The starting design is a 76-residue minibinder against a Roadblock/LAMTOR2 domain-containing protein from Pseudomonadota. Every structure here is computed, and every statement about binding is inferred from those models, with nothing measured.

Target: MPVLQELMDLPGVYGAIEFSCTGELGETRGEIEPDFARILAQMCAANMAIYRMQATGWTQLTGQGGFLPERGFALMTLDHVLMGRDGQAVLAHRAQFDYDLAYRRFNAAIEANP

Starting design: GKRYKVKPIVPNVDDDVLNDFAELDEFSEEDEVTLNEIPDPYKDKKAFFNFNKGLITAQAIGEDGRAIIKQYEEVD

This is the structural model for those sequences.
């Protein structure tokens, strides 16, 4: 897992959190309203759980795999991005966000593990 | 960064049932895209992306109200 400050250095990112698999908030970076940060942690954990269940449905409907979010997820609104994986997430301005760099930053340990 | 192309999705249930619920991808088999380009078709939509090893799944709601689902597989 990257250090949270390294996530804050990504283009367009204005907040970063750590969260448990049960939705407990860990460390934060950036000016995130505290109640919002706790809710965001719950939402990120819930998203992982829901999309793992949803992946089963899509696999059955299509007969193909690859729907699991093993390398993360991104939720895009009209103006914002919530991107996360494995206990960390960032909030970013959609217009400035570099998805490729963020993906690589989130997954660097997996890509570098010999 | 890494490049991707659309991976076809083949129905595993009755085609009429799945097509009523979801718009499956149309092939643009020769176009390779980067991860930064994958969101471009969804710029005016709310969209969700799942990342897996060598594969990205995009989901959105189309203008006709059906689900959109596409997969993009990494090219070597």

The binder's second strand pairs with the target's backbone from E70 to M76, laying binder F48 and F51 against a largely hydrophobic surface. On one flank, the binder's second helix meets target D98, Y99, D100 and Y103. On the other, its loops and later strands cover target W58, L61 and the loop around F67. Each design is made from, and compared with, the best so far, called the incumbent.

## Design 1: Y42F

Y42F leaves predicted affinity about level. This binder loop residue hydrogen-bonds to target R94 through its backbone, whereas phenylalanine only grazes target M76 and R94. The tyrosine hydroxyl appears dispensable, and the starting design stays.

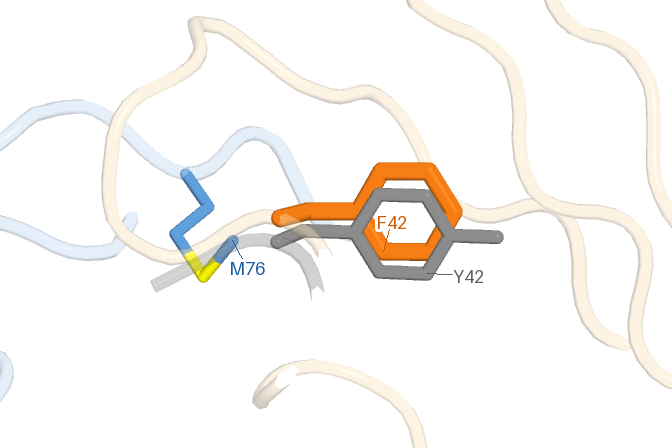
Y42F near target M76, with the old side chain gray, the new one orange and target residues blue. The close-ups each come from a single predicted structure, whose polar contacts are dashed; the discussion ignores those that don't recur across predictions.

## Design 2: K53Y

With K53Y, predicted affinity hardly moves. The loop lysine rests on target R71, and tyrosine extends that packing to target E70. Binder L55 and T57 lose their contacts with target G66 while binder N52 gains one, so the changes may cancel. The edit is dropped.

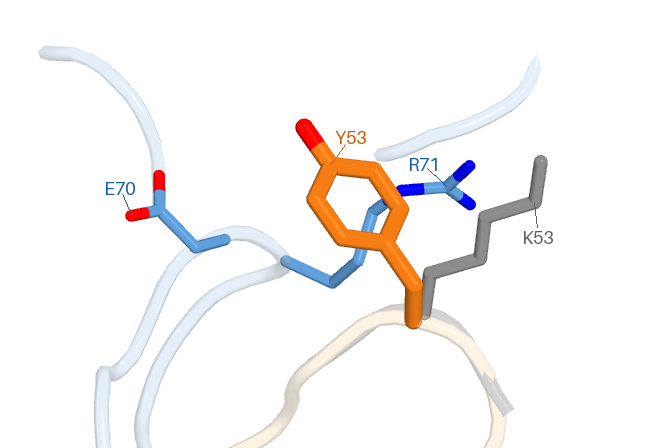
K53Y beside target E70 and R71.

## Design 3: G1M

G1M raises predicted affinity. Glycine at the binder's N-terminus barely reaches target D100, while methionine has a long, flexible side chain that packs against it. Binder N50 and N52 also gain packing, on target Y51 and G66, so the benefit may not be wholly local. This becomes the incumbent.

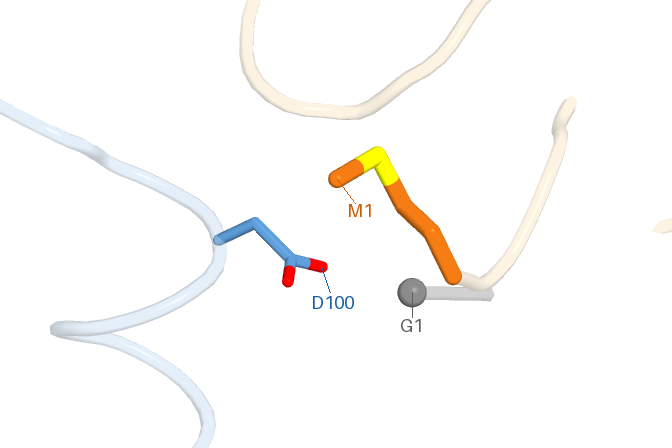
G1M next to target D100.

## Design 4: P39T

Predicted affinity rises with P39T. In the binder's second helix, proline packs on target M76 and Y99, and threonine keeps only Y99. However, the backbones of binder L35 and N36 gain hydrogen bonds to target D100. Replacing the rigid proline may let the helix settle better, although some contacts on the opposite flank are lost. P39T joins G1M in the incumbent.

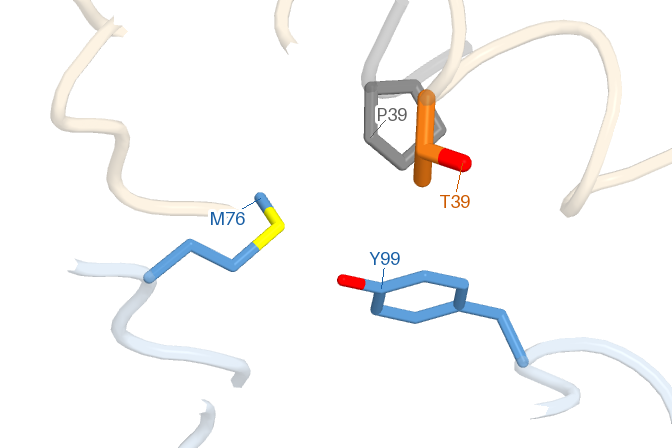
P39T with target M76 and Y99.

## Design 5: M1N/T34R/N52Y

M1N/T34R/N52Y sends predicted affinity sharply down, and no reliable bound arrangement emerges. In the incumbent, binder M1 packs on target D100, binder T34 skims it, and binder N52 hydrogen-bonds to the backbone of target G66 and L68. A bulky tyrosine may not fit against that loop, but the three edits cannot be separated. All are discarded.

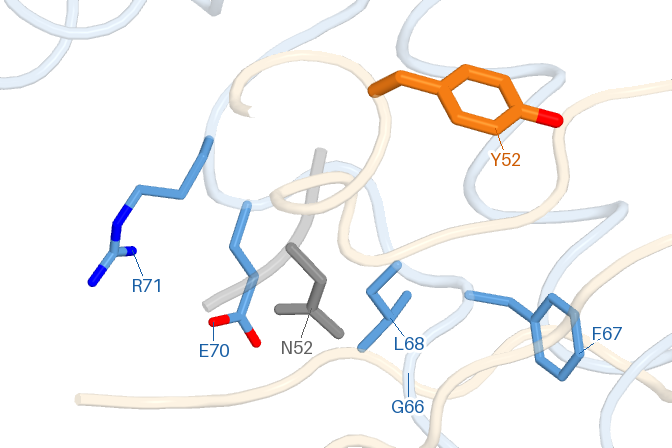
N52Y, with the variant laid onto the earlier design's pose, near target G66, F67, L68, E70 and R71.

## Design 6: N12Y/N36A/K53R

For N12Y/N36A/K53R, predicted affinity falls steeply. Tyrosine at binder loop position 12 loses the hydrogen bonds to target Q60 and L61. Alanine in the helix cannot replace the side-chain bonds from binder N36 to target D98, Y99 and D100. Binder R53 gains a salt bridge to target E70 but sits near the positive R71. The lost asparagines are plausible causes, though neither is isolated. The incumbent stands.

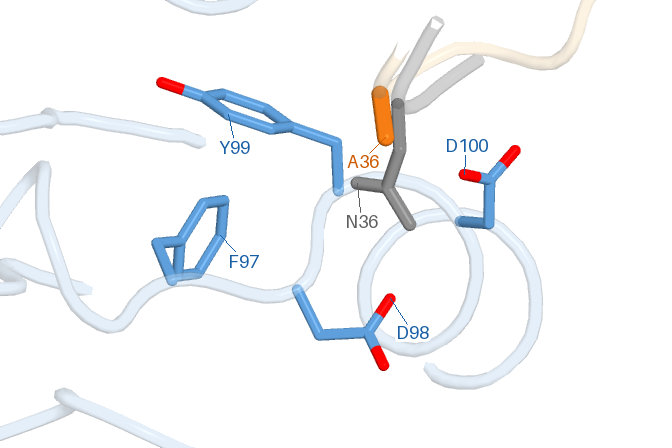
N36A facing target F97, D98, Y99 and D100.

## Design 7: T34K/K43L/F51E

T34K/K43L/F51E brings a large fall in predicted affinity. Binder positions 34 and 43 remain marginal to the interface. Binder F51, by contrast, packs on target R71 through A74, M83 and Y103. Glutamate finds a salt bridge to target R85 and a hydrogen bond to Y103, but gives up most of that packing and the local backbone pairing. A charge probably suits this hydrophobic site poorly, and the set is dropped.

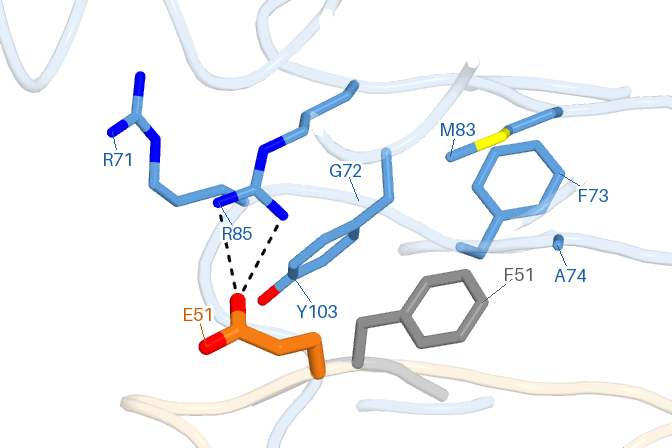
F51E among target R71, G72, F73, A74, M83, R85 and Y103.

## Design 8: L35R

Predicted affinity falls with L35R. The helix leucine packs on target Y99, D100 and Y103. Arginine forms a salt bridge with D100, but leaves Y99 and approaches the like charge of target R104. Binder K2 also loses its salt bridge to target E111. The new ion pair apparently does not cover these costs, so the incumbent is unchanged.

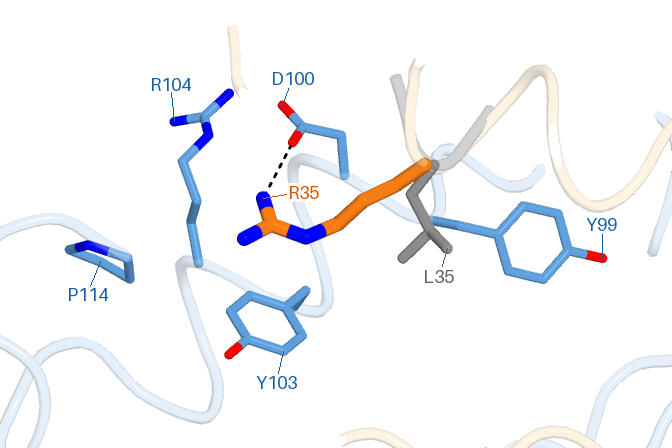
L35R with target Y99, D100, Y103, R104 and P114.

## Design 9: K2R

K2R makes no clear difference to predicted affinity. Either side chain at this binder loop position packs on target Y103 and pairs with target E111. Arginine adds only an approach to the positive target R71, and lysine is retained.

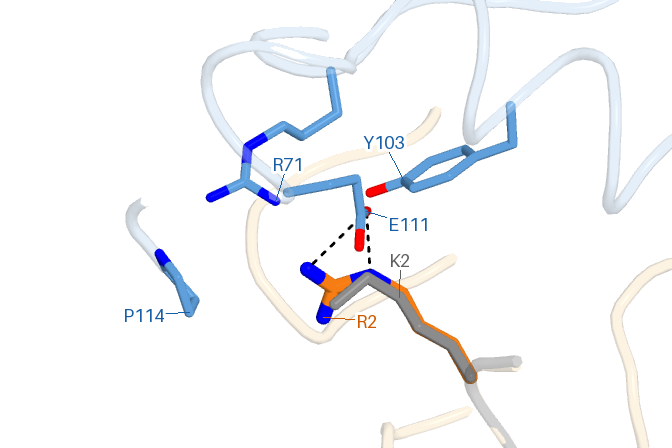
K2R near target R71, Y103, E111 and P114.

## Design 10: L35N/K43E/N52K

Under L35N/K43E/N52K, predicted affinity drops heavily, leaving no dependable model of the complex. The edits remove the binder leucine that packs on target Y99 and Y103, reverse a peripheral charge, and replace the asparagine bonded to target G66 and L68. Binder N52 is also replaced in design 5, which makes it a suspect without proving the case. Nothing carries forward.

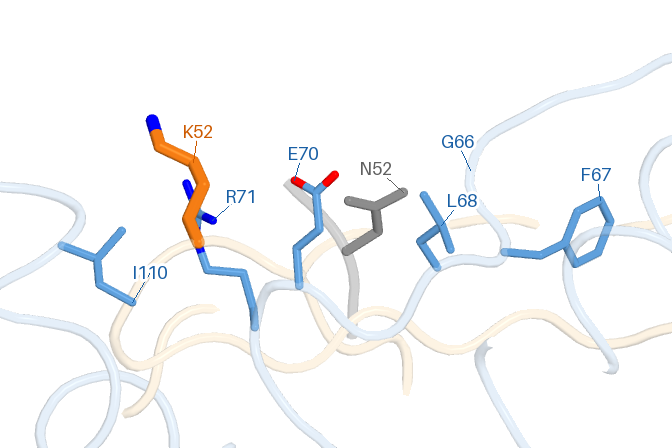
N52K, with the variant laid onto the earlier design's pose, near target G66, F67, L68, E70, R71 and I110.

## Design 11: A47Q

A47Q lowers predicted affinity. This binder strand position keeps its backbone pairing with target M76, and glutamine adds packing on M76 and a hydrogen bond to target R94. Those contacts do not account for the fall, although confining a long polar side chain could carry a cost. Alanine stays.

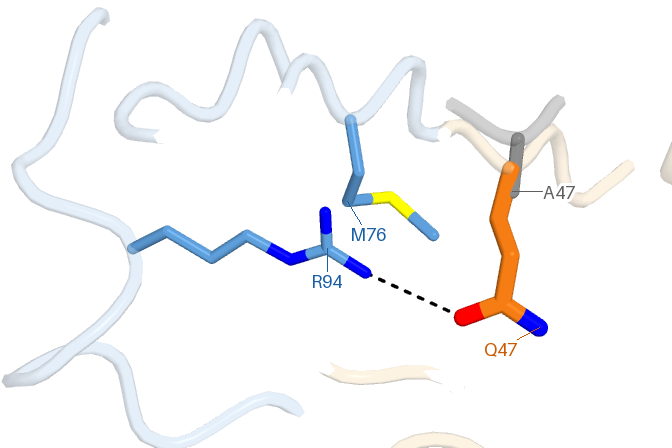
A47Q beside target M76 and R94.

## Design 12: K46M

Predicted affinity falls a long way with K46M. The lysine, just before the binder's pairing strand, only brushes target M76, T77 and L78, and methionine brushes the first two. Elsewhere, binder N36 stops packing on target D98 and binder K2 on target Y103. These modest shifts leave the size of the loss unexplained. The edit is rejected.

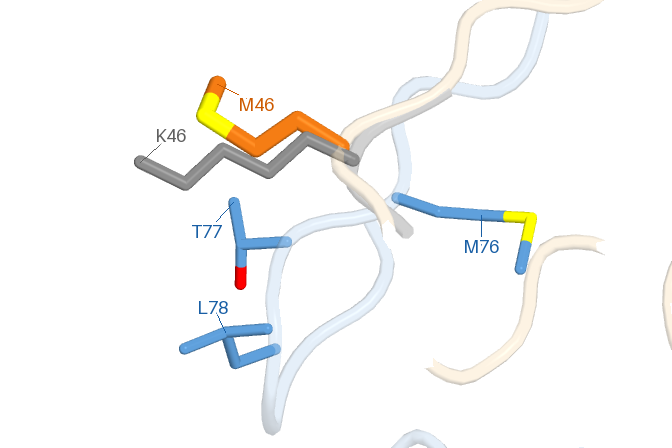
K46M near target M76, T77 and L78.

## Design 13: F49V

With F49V, predicted affinity declines. Both residues pair with the backbone of target A74 and pack on target M76 from the binder's second strand. Valine is much smaller and may cover this hydrophobic patch less fully. Phenylalanine remains.

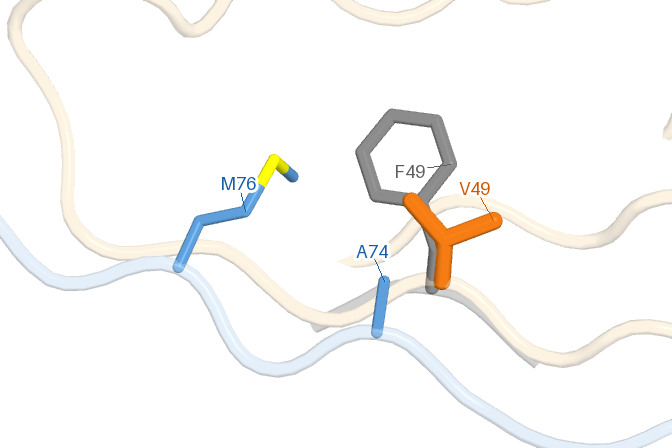
F49V against target A74 and M76.

## Design 14: L35R/I69F/E73K

L35R/I69F/E73K lifts predicted affinity. Binder R35 again pairs with target D100 and lies near R104. In the binder's fourth strand, I69 touches only target W58 in the incumbent, while F69 packs on both W58 and F67. Binder position 73 has no steady target contact before or after.

Since L35R alone lowers predicted affinity, the gain seems to need one or both of the other edits. The added aromatic packing is the most direct explanation, but I69F is never tested alone. All three edits enter the incumbent.

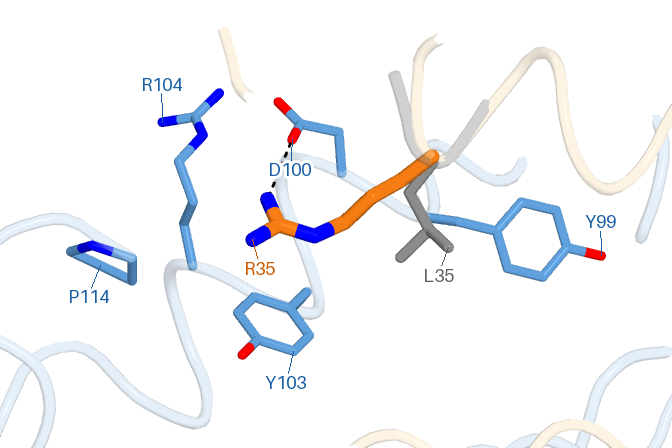
L35R amid target Y99, D100, Y103, R104 and P114.

## Design 15: F51H

F51H cuts predicted affinity severely, and the binder has no credible docked position. Histidine keeps a ring but is smaller and more polar than the phenylalanine lying on target F73, M83 and Y103. This single edit supports the inference from design 7 that the site needs a hydrophobic side chain. Binder F51 is kept.

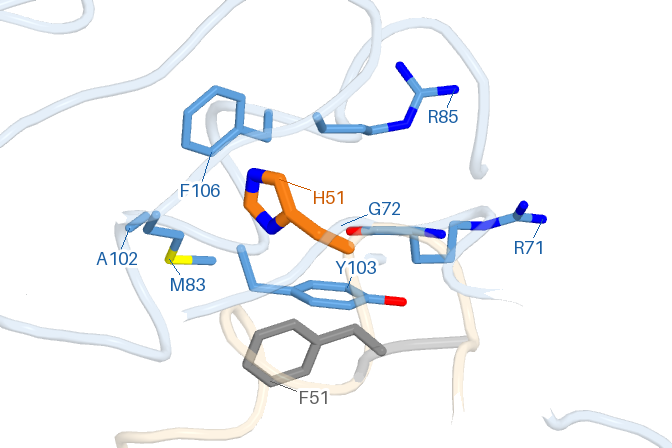
F51H, with the variant laid onto the earlier design's pose, near target R71, G72, M83, R85, A102, Y103 and F106.

## Design 16: F48L/F49Y/N50T

Predicted affinity holds roughly steady with F48L/F49Y/N50T, all in the binder's pairing strand. Leucine keeps target Y51 and L75 but loses F73 and A74. Tyrosine preserves the backbone pairing and packs on target A74 as well as M76. Threonine trades contacts with target F67 and P69 for packing on target Y51. Gains and losses may balance, and the incumbent stays.

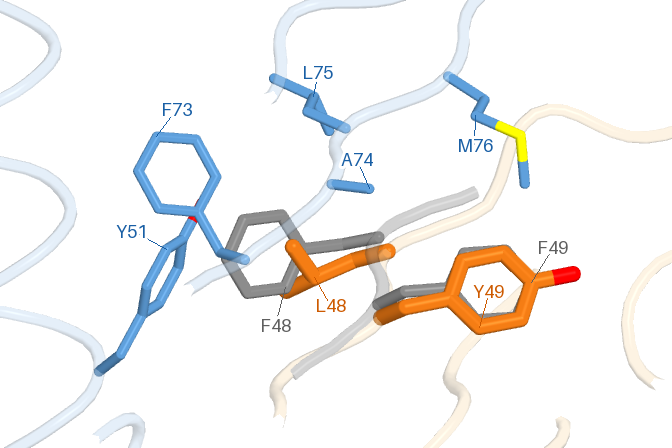
F49Y and F48L against target Y51, F73, A74, L75 and M76.

## Design 17: N12L/F21I/K45L

N12L/F21I/K45L produces a steep fall in predicted affinity. Binder L12 keeps the backbone bond to target L61, and binder L45 keeps the one to target R94. The clearest loss is at binder loop position 21, where isoleucine no longer reaches target W58. That missing aromatic contact may contribute, but it is not isolated. None of the edits is kept.

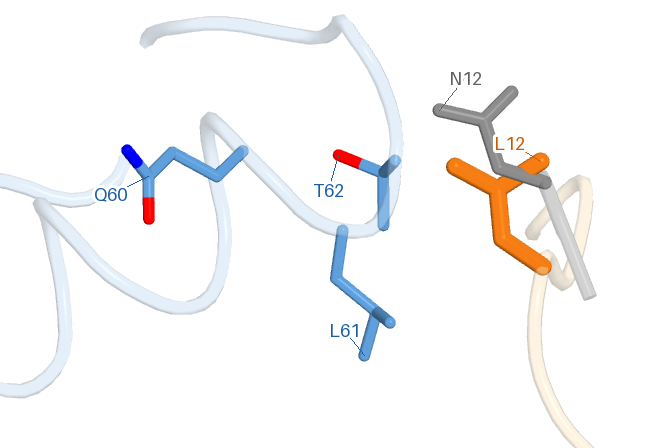
N12L, with the old binder laid onto the new pose, beside target Q60, L61 and T62.

## Design 18: M1H/N12H/Y42W

With M1H/N12H/Y42W, predicted affinity falls far below the incumbent's. Binder H1 loses the packing on target D100, and binder H12 loses the backbone bond to target L61. Binder W42 still bonds to target R94 through its backbone. Either histidine could be responsible, and the tryptophan cannot be cleared. The set is dropped.

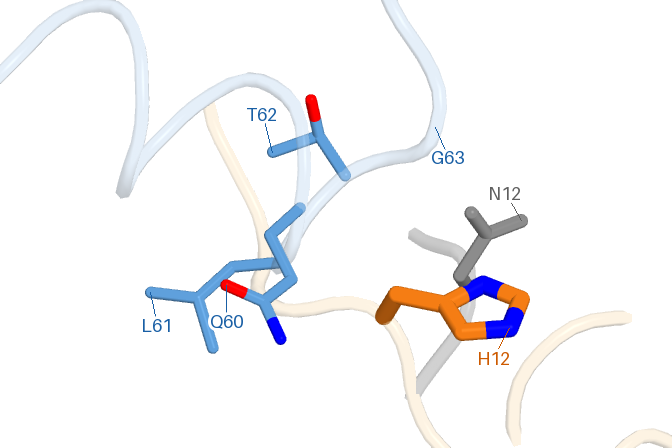
N12H near target Q60, L61, T62 and G63.

## The best design and what the target wants

Design 14 is the best overall, carrying G1M/L35R/P39T/I69F/E73K. Its interface is confidently modelled, and its predicted affinity is far above that of the start.

Final design: MKRYKVKPIVPNVDDDVLNDFAELDEFSEEDEVTRNEITDPYKDKKAFFNFNKGLITAQAIGEDGRAIFKQYKEVD

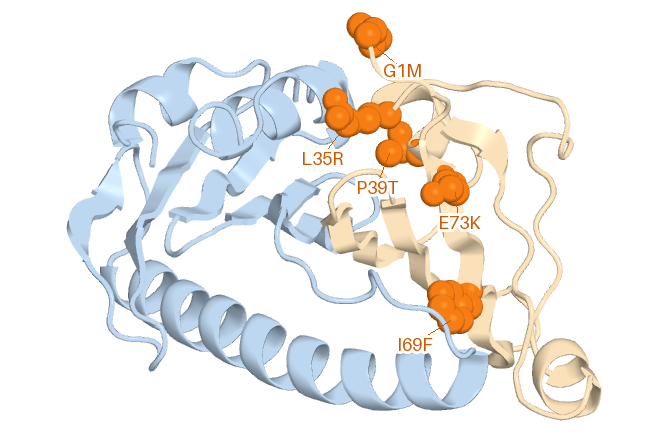
The final complex, with the target pale blue, the binder pale orange and side chains that differ from the start as orange spheres.

The predictions favor a binder strand paired with target E70 through M76 and anchored by phenylalanine at binder position 51, where polar or charged replacements are best avoided. Binder position 49 seems to want an aromatic ring, 48 a sizeable hydrophobic group, and 47 a small side chain. Binder K46 is worth preserving despite its faint contacts.

Around target W58 and F67, the models favor aromatic residues at binder positions 21 and 69, though both are tested only in combinations. Around target Y99 and D100, they favor methionine over glycine at binder position 1 and threonine over proline at 39. Arginine at binder position 35 is supported only alongside I69F/E73K.

Binder N12, N36 and N52 hydrogen-bond to the target's backbone and are safest left alone, since every design replacing one has much lower predicted affinity, always with other edits present. The tested swaps at binder positions 2, 42 and 53 change little when made singly. Avoid giving up hydrophobic packing or backbone pairing for a new salt bridge, as added polar contacts alone do not reliably raise predicted affinity on this target.